Designing a nanobody against a Lentilactobacillus ribbon-helix-helix antitoxin

The target was a ribbon-helix-helix domain protein from Lentilactobacillus, the antitoxin component of a toxin-antitoxin system.

Target sequence: MLLQETKDYIKDVLLPDRMNGYNSANDIAVEVLDDIEFFGEGDELSRPTRLARNIAANRKEFTDYVVKAFQDVEADNGSD

Starting nanobody, numbered sequentially along the chain: QVQLVESGGGLVQAGGSLRLSCAVSGRTFSIKATGWFRQAPGKEREFVATISVLLGSTLYADSVKGRFTISRDTAKNMVFLQMNSLKIEDTALYYCAVALSYTRSRPTSPEDYDYWGQGTQVTVSS

Computed backbone of the complex, before any changes:
Amino acid sequence: MLLQETKDYIKDVLLPDRMNGYNSANDIAVEVLDDIEFFGEGDELSRPTRLARNIAANRKEFTDYVVKAFQDVEADNGSD
Amino acid sequence: QVQLVESGGGLVQAGGSLRLSCAVSGRTFSIKATGWFRQAPGKEREFVATISVLLGSTLYADSVKGRFTISRDTAKNMVFLQMNSLKIEDTALYYCAVALSYTRSRPTSPEDYDYWGQGTQVTVSS
Repeated sequence: MLLQETKDYIKDVLLPDRMNGYNSANDIAVEVLDDIEFFGEGDELSRPTRLARNIAANRKEFTDYVVKAFQDVEADNGSD
Repeated sequence: QVQLVESGGGLVQAGGSLRLSCAVSGRTFSIKATGWFRQAPGKEREFVATISVLLGSTLYADSVKGRFTISRDTAKNMVFLQMNSLKIEDTALYYCAVALSYTRSRPTSPEDYDYWGQGTQVTVSS
């Protein structure tokens, strides 16, 4: 199950940084999953390591959450 | 194109501390990782630490674990290396570097990095 800390990261950090008109929601999710694959969990017991472990253990839920959060932002922007 | 400028080097006594800074500018959107390497005279450039852009995950060389901390300020496009408990063998020219893509391995080799700064000298005296 995704931690609230992971959900907050997605909404407050990931999407504001990576939504640029060219990246799909799936592209953004894949970027994070690739980061975990190539970096691993990292060397420190810290917030990045907790996020990496939570995402790696919940890959489908993470991807679904990124997609939903992306759609919510688009719906809010498109209402204008 | 990405420009990197290191600062914060200097002369420090063994056991002391320094904080290096790397200012990153230009087309920063594609950066996947920012790392620190060092090169002592007559030696090959060696990995020190790296941090991922998306999660902020960190990797350290065994020789610096527990003494050095890499961190970043995403709002300012800056990466830092806090160096504590410095030893004479830490004396080197320190470079920051950025990787624009991942290879098939953890990005702990110079070949994994695409753009480099000019370096900042750290000298540790007894």

All structures and binding outcomes described here came from computational prediction, not from measurement.

Variant 1. The double mutation G56->F/S57->G, in CDR2 of the nanobody, ranked worse than the starting design. G56 had grazed target P48, and phenylalanine made only a similarly faint contact, with target V13. Glycine at 57 gave up most of the serine's packing against target F39, while binder L55 lost target L51 and binder F29 stopped packing on target R18. The added ring apparently gained little to offset these losses, though neither mutation could be blamed alone. The starting design remained the current lead.

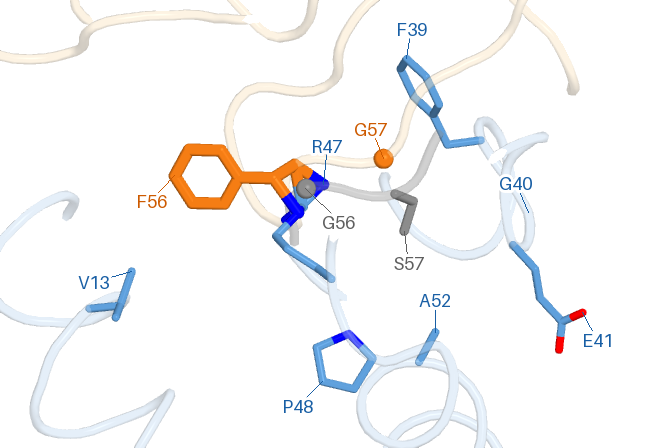
G56->F/S57->G near target V13, F39, R47 and P48, with old side chains in gray, new ones in orange and target residues in blue. Only one of the repeated predictions is pictured each time, with dashes for its possible hydrogen bonds; the discussion ignores those that don't recur across predictions.

Variant 2. With S52->E/L59->P in CDR2, predicted affinity decreased sharply, and no reliable binding arrangement emerged. In the current lead, S52 hydrogen-bonded to target D35, and both S52 and L59 lay against target F39. Glutamate would bring a negative charge close to D35, and proline could distort the backbone. Either might have caused the decline.

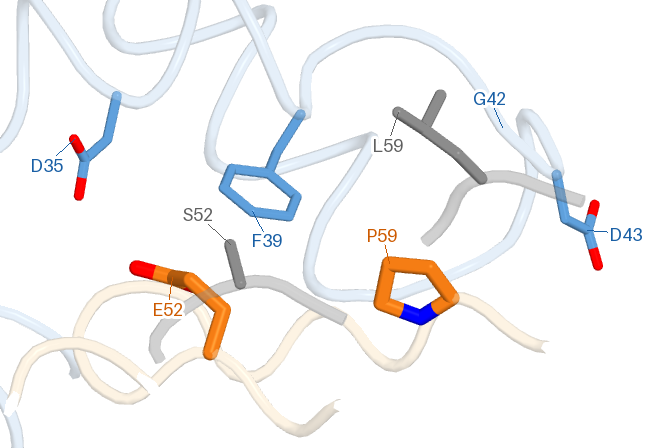
S52->E/L59->P with target D35, F39 and D43.

Variant 3. P107->L, in CDR3, was predicted to be tolerated. Leucine kept the proline's contact with target F39 and also reached the neighboring F38. However, binder A33 and T50 lost their packing on F39, and binder F29 its packing on target R18. The gain and losses may have canceled, and the mutation was not carried forward.

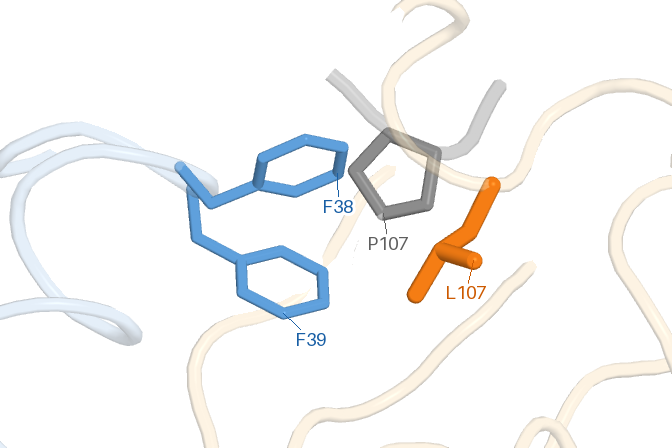
P107->L beside target F38 and F39.

Variant 4. Predicted affinity was lower for the CDR2 mutation L54->D. Leucine had rested against target R18, E31 and V32. Aspartate kept the V32 contact and the backbone hydrogen bond to target Y9, and it formed a salt bridge with R18, but its charge also sat close to the acidic target residues E31 and D35. Repulsion and reduced packing probably outweighed both the salt bridge and a new hydrogen bond from the binder's L55 backbone to D35.

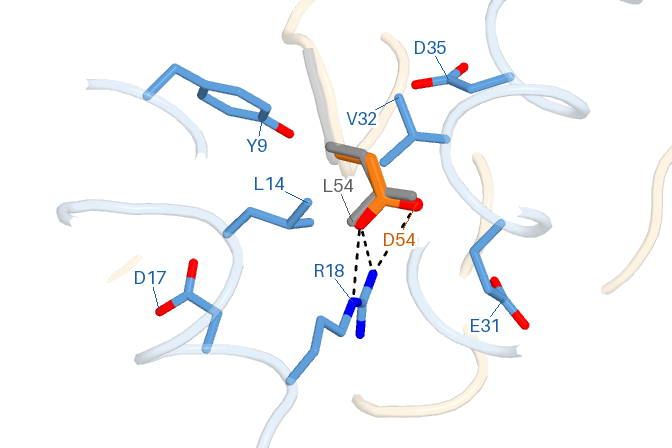
L54->D among target Y9, R18, E31, V32 and D35.

Variant 5. S52->T ranked worse than the current lead. Threonine still touched target F39, but the serine's hydrogen bond to target D35 was gone, as was the packing of binder F29 on target R18. Both amino acids carry a hydroxyl, so the extra methyl group may have prevented it from pointing toward D35. Even a conservative substitution can disrupt a bond that depends on precise geometry.

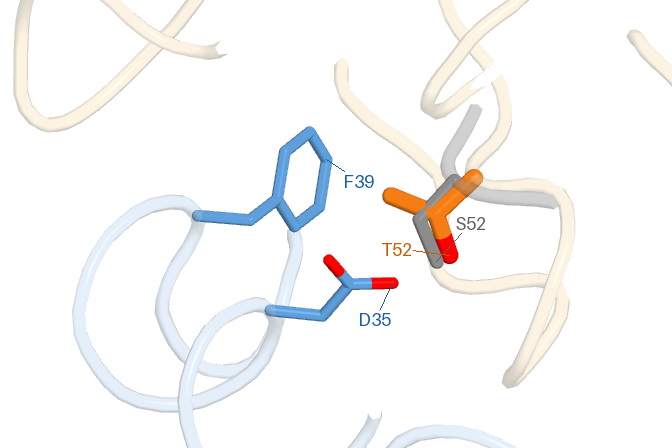
S52->T next to target D35 and F39.

Variant 6. The CDR1 mutation F29->Y left predicted affinity essentially unchanged. Tyrosine lost the phenylalanine's packing against target R18 and N20 but preserved the backbone hydrogen bond to R18. This suggested that the ring contacts contributed little. The current lead kept F29.

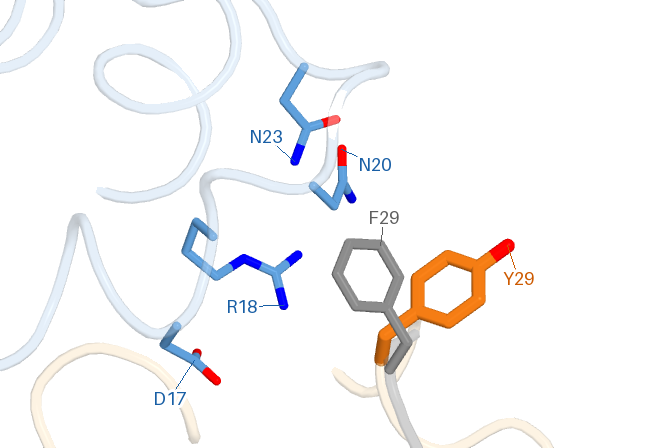
F29->Y near target R18 and N20.

Variant 7. S57->D was predicted to be damaging. Aspartate retained the serine's contact with target F39, added one with P48, and hydrogen-bonded to the side chain and backbone of target T49. Binder residues 58 to 60 also made new contacts along target L45 to R47, although F29 again lost its packing on target R18. The new carboxylate, however, lay near target D35. That repulsion, perhaps with the cost of shielding a charge from water, seemed to outweigh the added bonds.

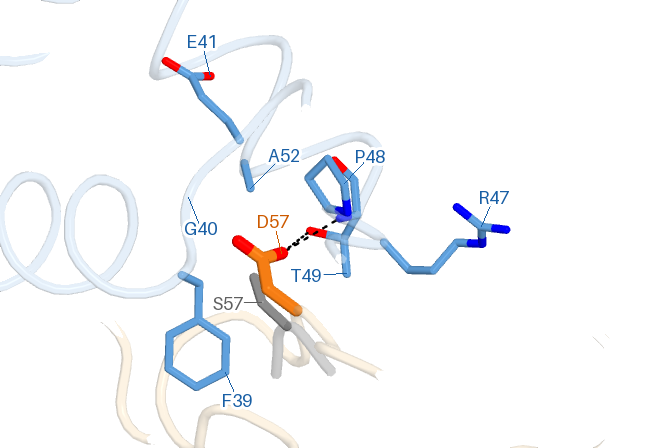
S57->D with target F39, R47, P48 and T49.

Variant 8. Predicted affinity decreased with L59->T. Leucine had packed against target F39, whereas the shorter, more polar threonine made no lasting contact with the target. Binder R106 gained a hydrogen bond to the F39 backbone, but this apparently did not compensate for the lost contact with the ring.

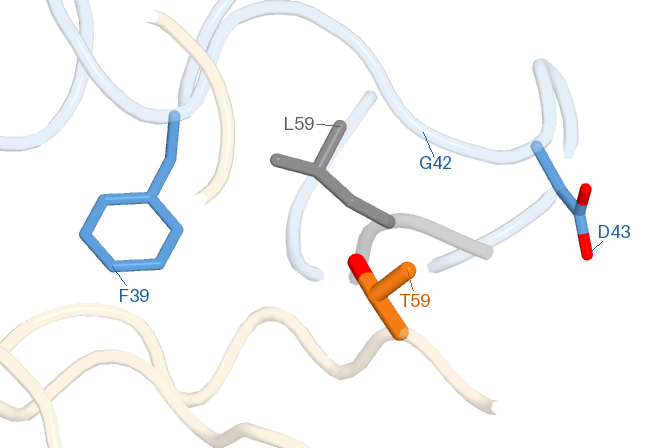
L59->T near target F39 and D43.

Variant 9. L59->K ranked about level with the current lead. Lysine packed on target F39 as leucine had, and binder P107 picked up a contact with target F38. Lysine's long hydrocarbon stem can stand in for a nonpolar side chain, so the contrast with threonine suggested that reaching F39 was what mattered here. L59 was retained.

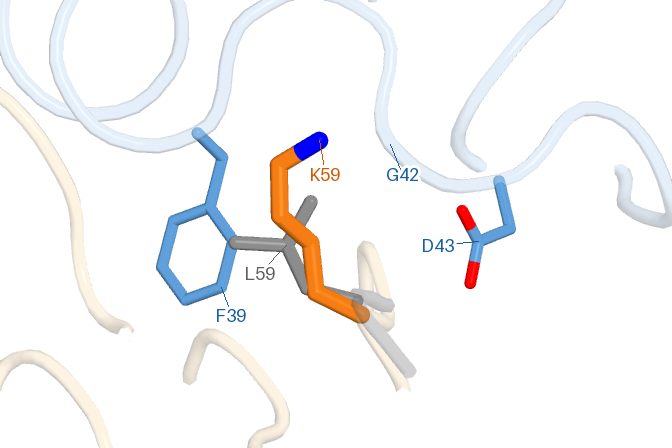
L59->K near target F39 and D43.

Variant 10. In CDR3, S105->N made no appreciable difference to predicted affinity. Serine had only brushed target F38, and asparagine brushed both E37 and F38. Exchanging one small polar residue for another created no substantial interaction, and the mutation was set aside.

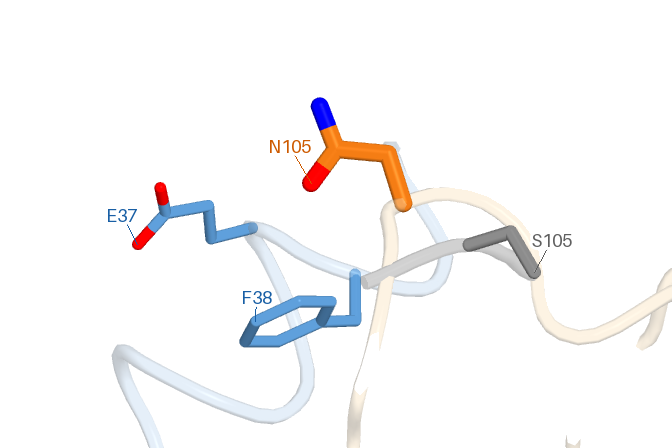
S105->N beside target E37 and F38.

Variant 11. Y102->L, in CDR3, ranked better and became the current lead. Tyrosine had hydrogen-bonded to target D35 and packed against D35, F38 and F39. Leucine kept only the contacts with the two phenylalanines, which suited its nonpolar side chain. Meanwhile, the binder's L54 backbone gained a hydrogen bond to D35, and binder L55 packed against that same residue. Removing the bulky tyrosine may have let CDR2 settle more closely on the target helix, so that D35 exchanged one partner for others.

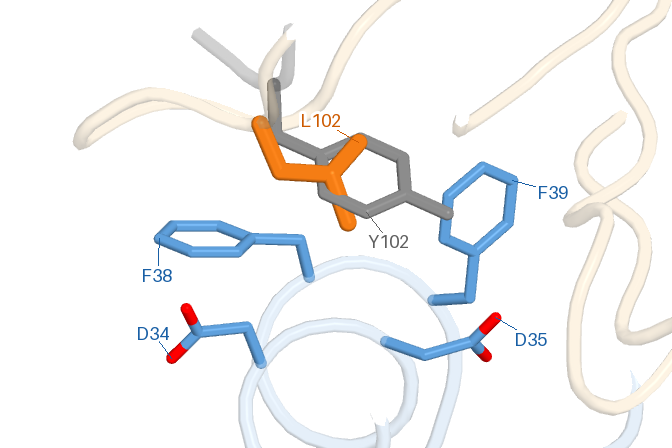
Y102->L with target D35, F38 and F39.

Variant 12. Predicted affinity increased when S57->L was added to the current lead. Serine had packed only on target F39, but leucine lay against D35, I36, F39, P48 and A52, and binder S52 gained packing on D35. Leucine appeared to fill a largely nonpolar hollow between target helices, without the charge that aspartate had brought there. The improvement came despite the loss of a salt bridge between binder R106 and target D43. This variant, carrying L57 and L102, became the current lead.

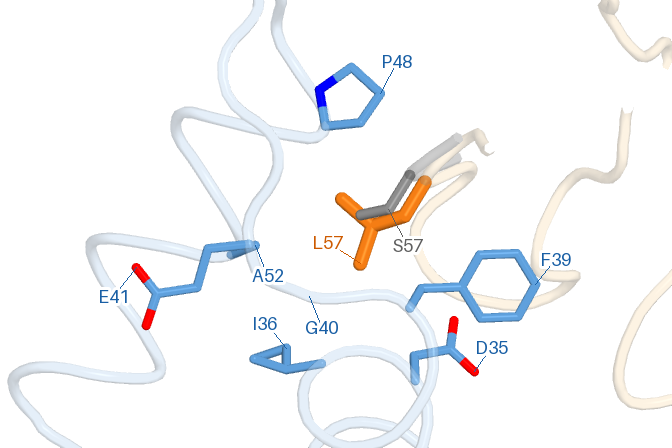
S57->L among target D35, I36, F39, P48 and A52.

Variant 13. F29->S was predicted to be tolerated, with no clear gain or loss. Like tyrosine earlier, serine gave up the packing on target R18 and N20 while keeping the backbone hydrogen bond to R18. That a large and a small replacement behaved alike strengthened the inference that this side chain mattered little. The current lead was unchanged.

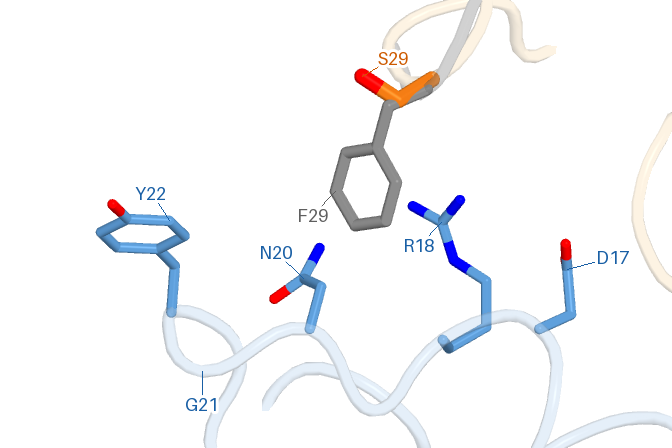
F29->S near target R18 and N20.

Variant 14. S52->R ranked far worse, and the complex could not be modeled with confidence. In the current lead, serine hydrogen-bonded to target D35 and was tucked against both D35 and F39. Arginine might seem a natural partner for an aspartate, but it was probably much too large for a site where even threonine had ranked worse.

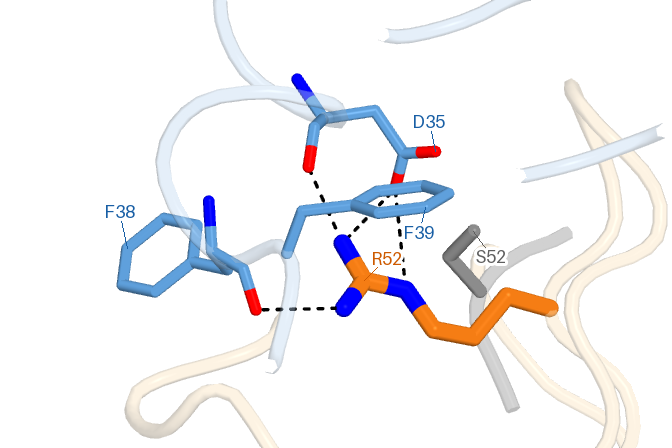
S52->R with target D35, F38 and F39.

Variant 15. Predicted affinity was much lower for S52->K/T103->W, which also yielded no dependable structure of the complex. Lysine replaced the serine that bonded to target D35, while tryptophan replaced a CDR3 threonine at the fringe of target F38. Crowding at position 52 would fit the earlier substitutions there, but the tryptophan was never tested alone and may have contributed.

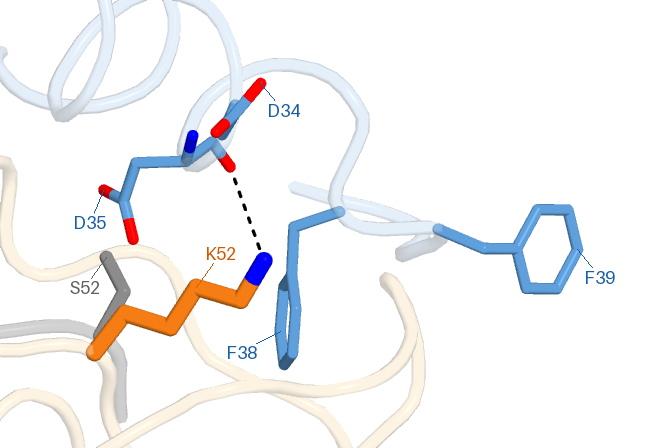
S52->K with target D34, D35, F38 and F39.

Variant 16. L57->Y was predicted to be severely damaging, and the nanobody could no longer be placed reliably on the target. Leucine had fitted among target D35, I36, F39, P48 and A52. Tyrosine is longer and more rigid and ends in a polar hydroxyl, so it probably exceeded what the hollow could accept. L57 stayed in the current lead.

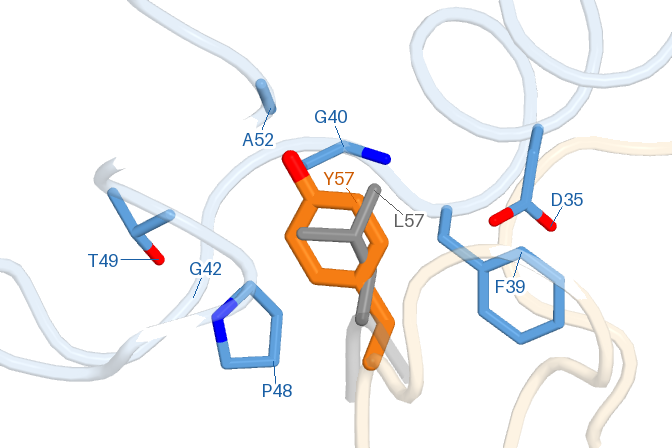
L57->Y near target D35, F39, P48 and A52.

Variant 17. L54->H/S105->L was predicted to be advantageous and became the current lead. Histidine kept the backbone hydrogen bonds to target Y9 and D35 and the packing on R18, E31 and V32, while trading a contact with target L14 for one with D35. A polar, largely uncharged ring may have suited these mixed surroundings. At 105, leucine packed against target E37 and F38, where serine had only skimmed F38. Binder L55 also reached target I55. Because the mutations came together, their separate contributions remained unknown.

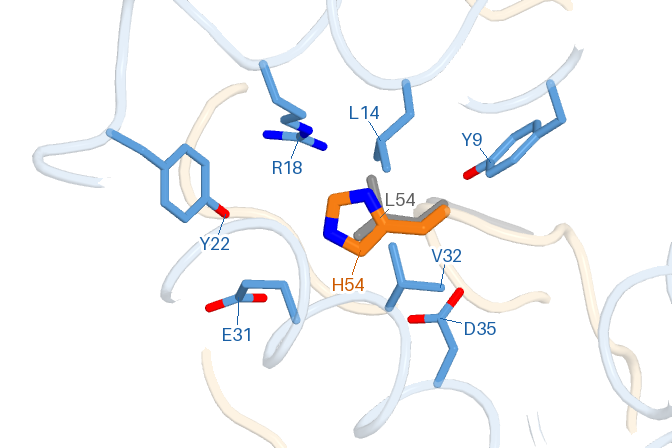
L54->H among target Y9, L14, R18, E31, V32 and D35.

The best design overall was variant 17, which carried L54->H/S57->L/Y102->L/S105->L. It ranked far better than the starting nanobody, and its interface was predicted with confidence.

Final sequence: QVQLVESGGGLVQAGGSLRLSCAVSGRTFSIKATGWFRQAPGKEREFVATISVHLGLTLYADSVKGRFTISRDTAKNMVFLQMNSLKIEDTALYYCAVALSLTRLRPTSPEDYDYWGQGTQVTVSS

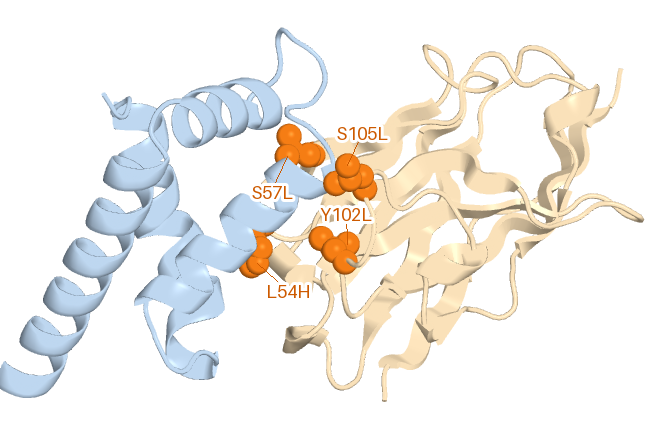
The whole final complex, with the target in pale blue, the nanobody in pale orange and the side chains that differ from the start as orange spheres.

The predictions favored nonpolar side chains of moderate size around the target's F38, F39 and adjoining helices. In the best design, binder L55 packed among target Y9, V32, I36, L51, A52 and I55, and L57 filled the hollow bounded by I36, F39, P48 and A52. Binder L102 and L105 covered target F38, while A33, T50, L59 and P107 surrounded F39. Position 59 appeared to need enough length to reach that ring, which leucine and lysine both supplied.

Among the polar contacts, the predictions favored serine at binder position 52, hydrogen-bonded to target D35, and an uncharged residue at 54 with its backbone bonded to target Y9 and D35. Binder K32 paired with target E31, although that salt bridge was never tested, and position 29 kept its backbone bond to target R18 with every side chain tried. The changes to avoid, on these predictions, were acidic residues at 54 or 57 near target D35, anything larger than serine at 52, a short polar residue at 59, and a side chain as bulky as tyrosine at 57.